The binder covers a broad surface of a bacterial RelE/StbE family addiction module toxin: a lysine-bearing loop, strands with both charged and nonpolar side chains, and a short helix near the C-terminus. All structures and outcomes here are computed, with nothing measured in the laboratory.

Target sequence: MPWGVKLKTGAAKAINKLDKPVRDRIKTFLAQLAEQDNPRINGKALQGKLSAYWRYRVGDYRLICQIQDDELIVLVVELGHRKDVYRDKH

Starting minibinder, 91 residues: MSEMQRLLEDLKNILRAQGLNPDDFKIYEDEENPYISIDELLSLMKEKGFSDSLISDMREQLESESEEPGLISADDLADVIIPLKLFLRMQ

Each mutant is made from and compared with the template, the best design so far. Replacements are always in the binder.

What does I14L+A74T do? In helix 1, I14 rests against target V85 and Y86; in helix 4, A74 grazes target R82.

Prediction: The pair is very harmful, leaving no reliable pose. Leucine may fit the target helix poorly, but either replacement could be responsible.

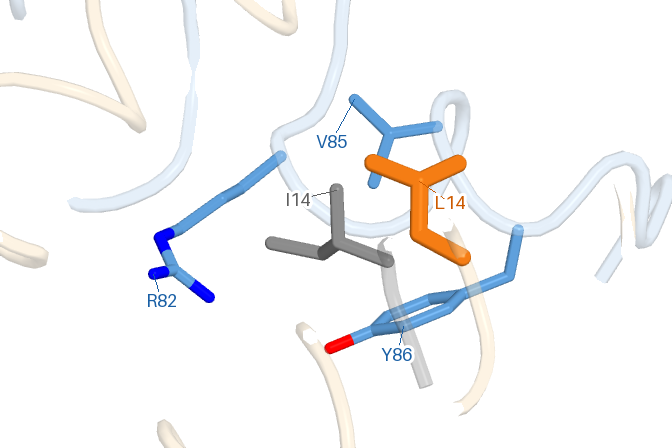
I14L laid onto the template's pose, with the old side chain gray, the new one orange, and target R82, V85 and Y86 blue. Dashes in these pictures mark polar contacts in a single prediction; the discussion ignores those that don't recur across predictions.

How does F50Y+I81V fare? Loop residue F50 has no lasting target contact, while I81 in helix 4 touches target V85.

Prediction: This mutant is far less likely to bind, by the model, and cannot be placed with confidence. The shorter valine may lose nonpolar contact, though its effect is not isolated.

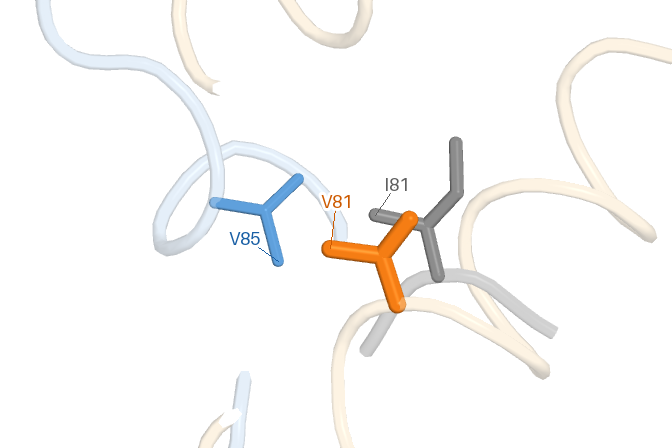
I81V beside target V85.

What about D79W+L86H, both in helix 4? D79 lies against target R55 and forms salt bridges with R57 and R62; L86 meets target I64 and E78.

Prediction: The modelled interaction gets much weaker, and no dependable pose emerges. Tryptophan cannot balance the arginines' charge, a plausible cause, although histidine may contribute.

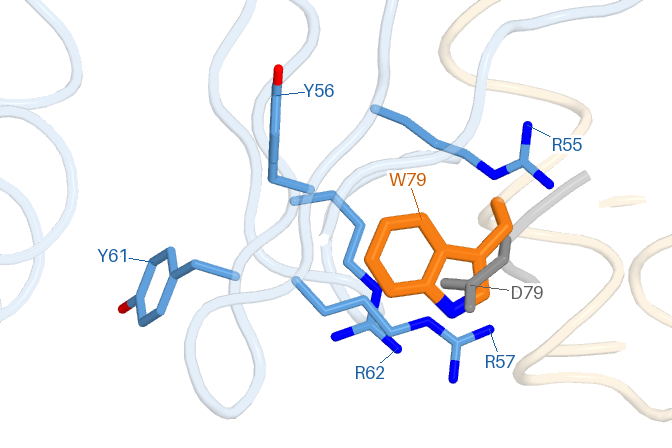
D79W with target R55, R57 and R62.

What follows from A74L+P83N? In helix 4, A74 skims target R82, and P83 sits against target L46 and I64.

Prediction: The pair is harmless but no advance, so the template stays. L74 still only skims R82, and N83 keeps L46 but loses I64. Binder D10 releases target R82 and Y86 while binder M90 gains target Y53, so losses and gains may cancel.

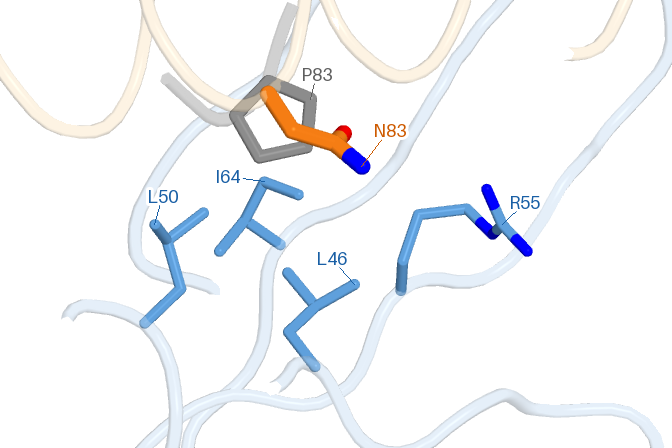
P83N among target L46, L50, R55 and I64.

What does F50Y do alone, at a loop position without steady target contact?

Prediction: Modelled affinity decreases. Y50 makes no steady contact either. Binder E65 gains a salt bridge to target K44 as binder S64 loses a hydrogen bond to it, but these shifts do not clearly explain the result.

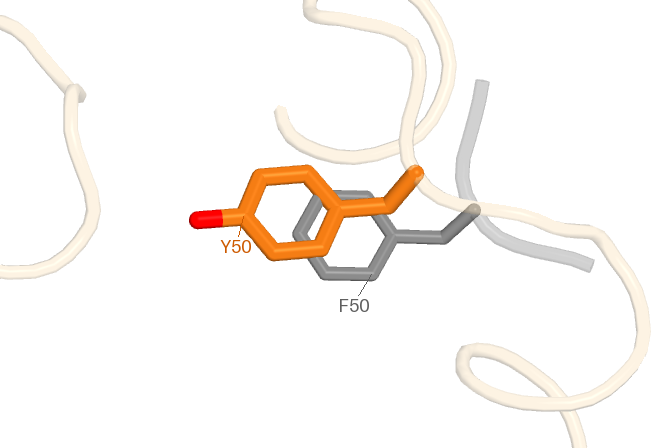
F50Y, with no target residue near enough to draw.

How does N13I+D75E compare? N13 in helix 1 leans on target Y86, and D75 in helix 4 forms a salt bridge with target R82.

Prediction: Binding is less likely, by the model, and the pose is uncertain. Glutamate keeps the charge, so its extra length or the branched isoleucine may be the difficulty.

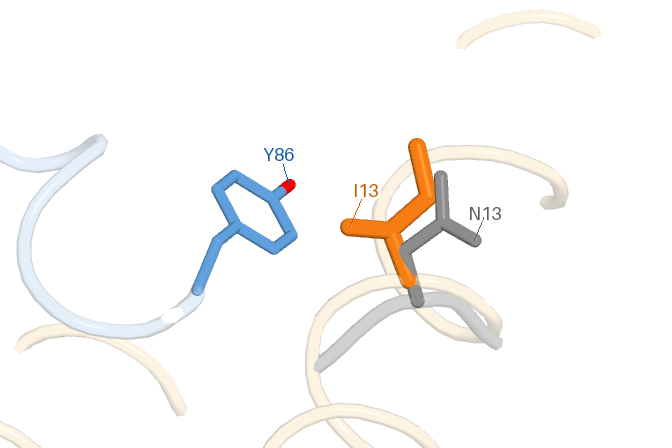
N13I laid onto the template's pose, beside target Y86.

What happens with A17G+L86A? A17 in helix 1 touches target Y86, and binder L86 touches target I64 and E78.

Prediction: Computed affinity increases, and this mutant becomes the template. G17 brushes target V85, Y86 and R87, while A86 retains E78. Binder D10, A78 and I82 gain packing against target Y86, V85 and G80, respectively. Less bulk may let the helices settle closer, though neither replacement can be credited alone.

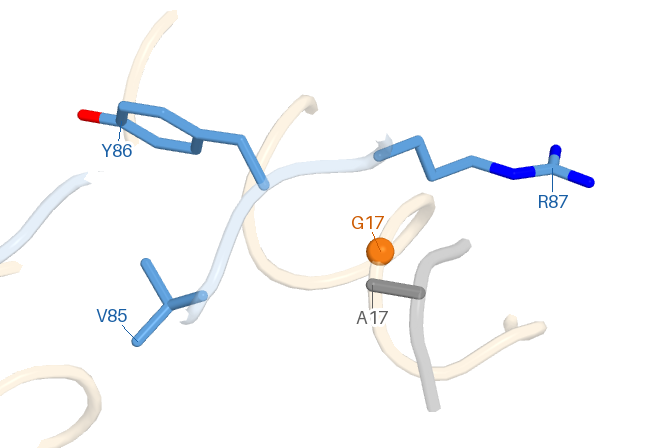
A17G near target V85, Y86 and R87.

And F87R? In helix 4, F87 nestles against target K49, L50 and Y53.

Prediction: The modelled interaction gets weaker. R87 keeps L50 but loses Y53 and brings a positive charge near K49. Repulsion and the missing aromatic ring probably both matter.

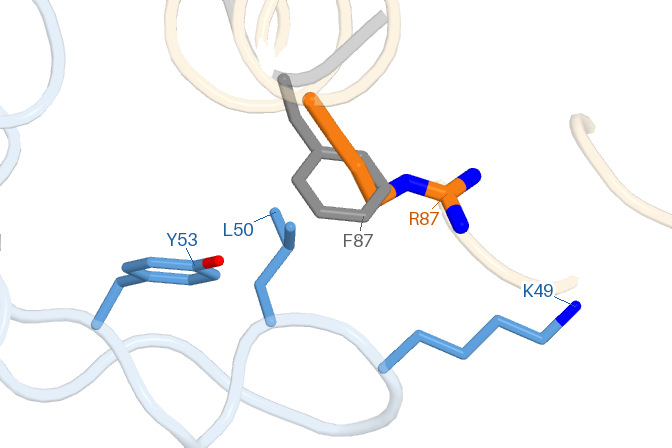
F87R with target K49, L50 and Y53.

Where does I82T+A86K lead? In helix 4, I82 contacts target R62, G80 and V85, and A86 contacts target E78.

Prediction: Expected affinity decreases sharply, with no trustworthy pose. Threonine may weaken a central nonpolar contact, or lysine may be too bulky despite the nearby glutamate.

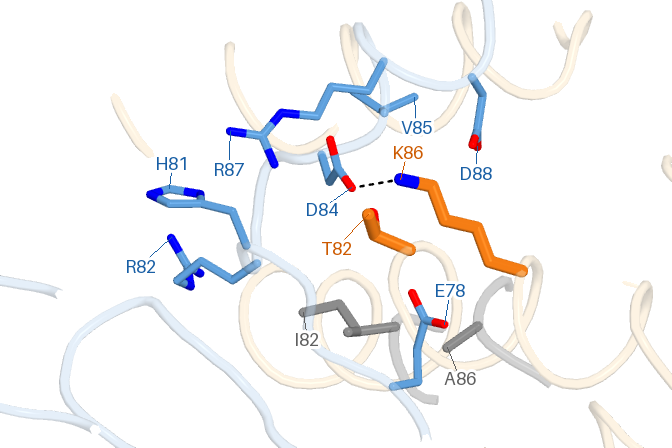
I82T+A86K with target residues including E78, H81, R82 and V85.

What is the effect of Q18L+F87Y? Q18 in helix 1 hydrogen-bonds to the backbone of target V85, and binder F87 meets target K49, L50 and Y53.

Prediction: Together they are very harmful, and the binder's placement becomes uncertain. Leucine's side chain cannot make that hydrogen bond, and tyrosine's hydroxyl may add a cost.

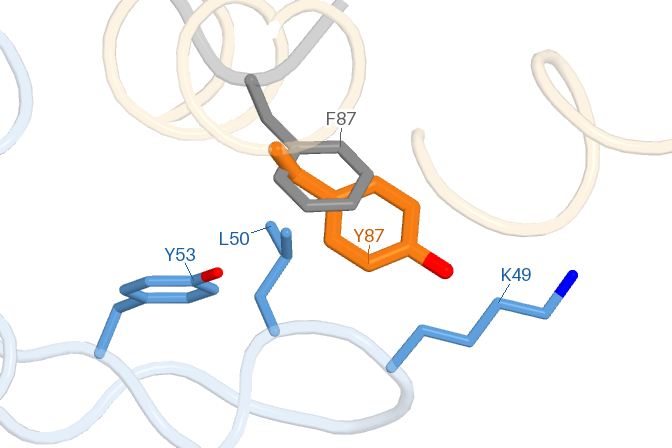
F87Y beside target K49, L50 and Y53.

How about L54Y+L84I? L54 in helix 3 has no persistent target contact, while L84 in helix 4 rests on target L50.

Prediction: The modelled interaction gets stronger, and both replacements join the template. Y54 has no persistent contact either, and I84 only grazes L50. Binder R89 gains packing against target E78 and a hydrogen bond to the backbone of target L79, suggesting an indirect benefit.

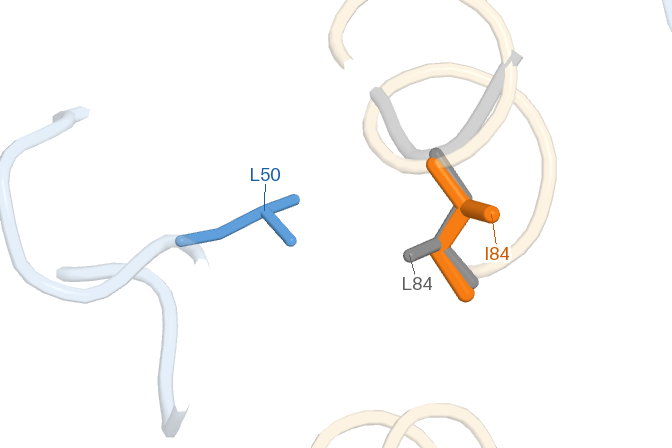
L84I next to target L50.

What does F50Y do on this template, where F50 still lacks a steady target contact?

Prediction: The mutant is more likely to bind, by the model, and becomes the template. Y50 gains no steady contact, and binder R89 loses its packing against target E78, so the contacts offer no explanation. Since F50Y is unfavorable in the starting design, its effect appears to depend on the rest of the binder.

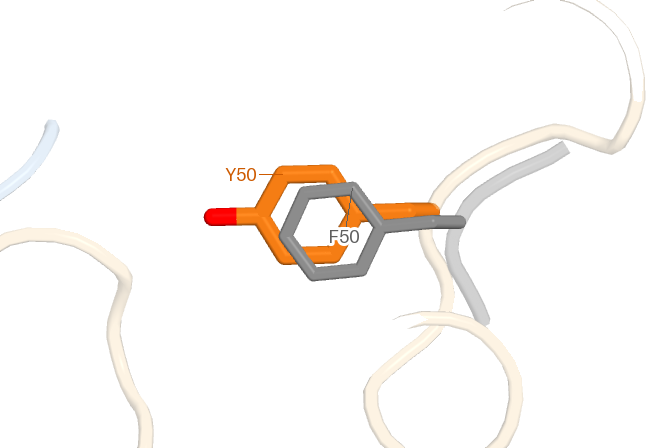
F50Y, with no target residue within drawing range.

What comes of E65R+F87L? E65 in helix 3 touches target K44 and forms a salt bridge with R55; binder F87 now rests on target L50 and Y53.

Prediction: Modelled affinity decreases greatly. R65 sits near the positive target residues K44, R55 and R57, and binder S64 loses its hydrogen bonds to K44. L87 keeps its partners and adds target I64, making charge repulsion the likelier cause.

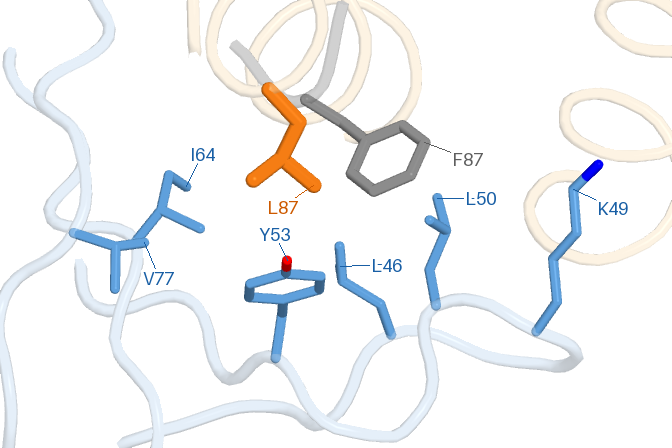
F87L among target residues including L50, Y53 and I64.

How does G17V+F87Y turn out? Binder G17 lightly touches target V85 through D88, and binder F87 lies against target L50 and Y53.

Prediction: By the model, binding becomes far less likely. V17 presses on target Y86, and Y87 adds target K49. Binder D10 loses its bonds to target R82 and Y86, as does binder Q18 to target V85. Valine may wedge helix 1 away, though tyrosine could share the blame.

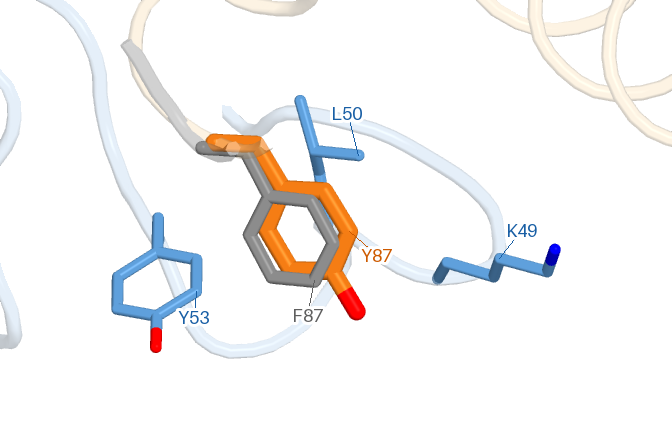
F87Y with target K49, L50 and Y53.

What changes with D79N+R89K in helix 4? D79 touches target R55 and pairs with R57 and R62. R89 forms salt bridges with target E78 and D84 and hydrogen-bonds to the L79 backbone.

Prediction: The modelled interaction gets far weaker. The pose shifts, leaving N79 just brushing target K8 and K89 without a stable partner. Asparagine lacks aspartate's charge and lysine lacks arginine's forked tip, so either may undo an anchor.

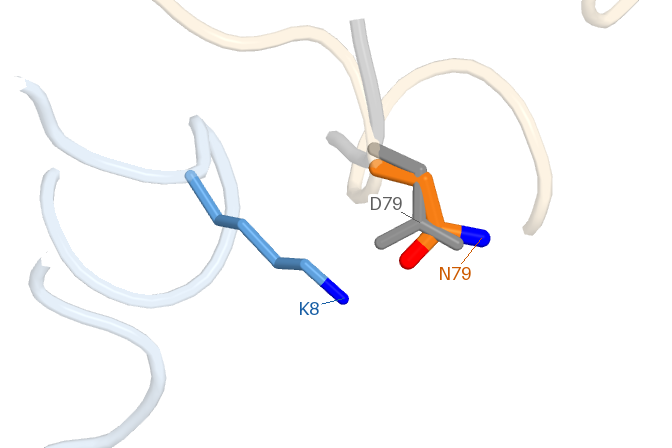
D79N near target K8, with the old binder laid onto the new pose.

What does G17D do, where the binder's glycine skims target V85, Y86, R87 and D88?

Prediction: This replacement is very harmful by itself, and no reliable pose remains. Aspartate probably crowds a close approach, and its charge may be unwelcome near target D88.

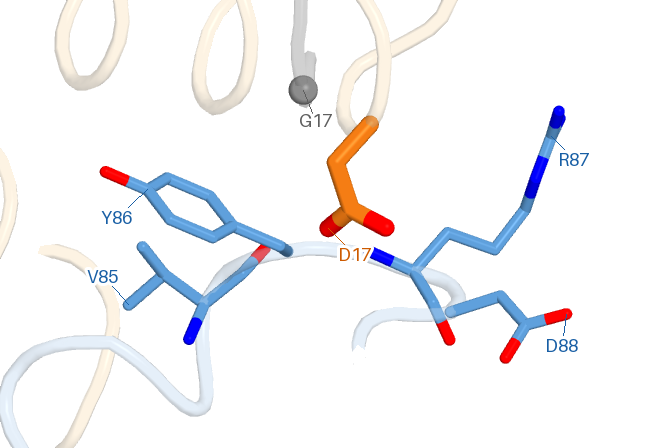
G17D beside target V85, Y86, R87 and D88.

The best design overall carries A17G+F50Y+L54Y+L84I+L86A. Its interface is modelled with confidence, and its predicted affinity is far above that of the starting design.

Final sequence: MSEMQRLLEDLKNILRGQGLNPDDFKIYEDEENPYISIDELLSLMKEKGYSDSYISDMREQLESESEEPGLISADDLADVIIPIKAFLRMQ

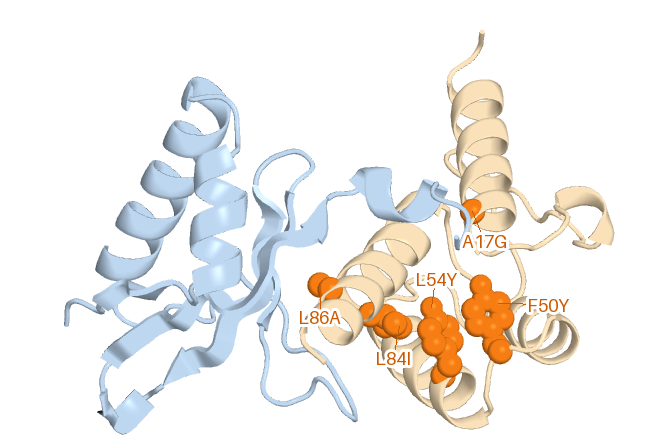
The whole final complex, with the target pale blue, the binder pale orange, and side chains that differ from the start as orange spheres.

So what does this target want from a binder? The predictions favor complementary charges: acidic binder residues at 65 and 79 for target R55, R57 and R62, aspartates at 10 and 75 for target R82, and arginine at 89 for target E78 and D84. They also favor nonpolar packing, with binder I14, I81 and I82 around target V85 and binder F87 against target L50 and Y53, plus a hydrogen bond from binder Q18 to the target backbone. Binder positions 17 and 86 appear to do best when small. Much of this rests on paired replacements, so individual preferences remain inferences.

The predictions argue against positive charge at binder 65 or 87, removing the charge at 79, and adding bulk or negative charge at 17.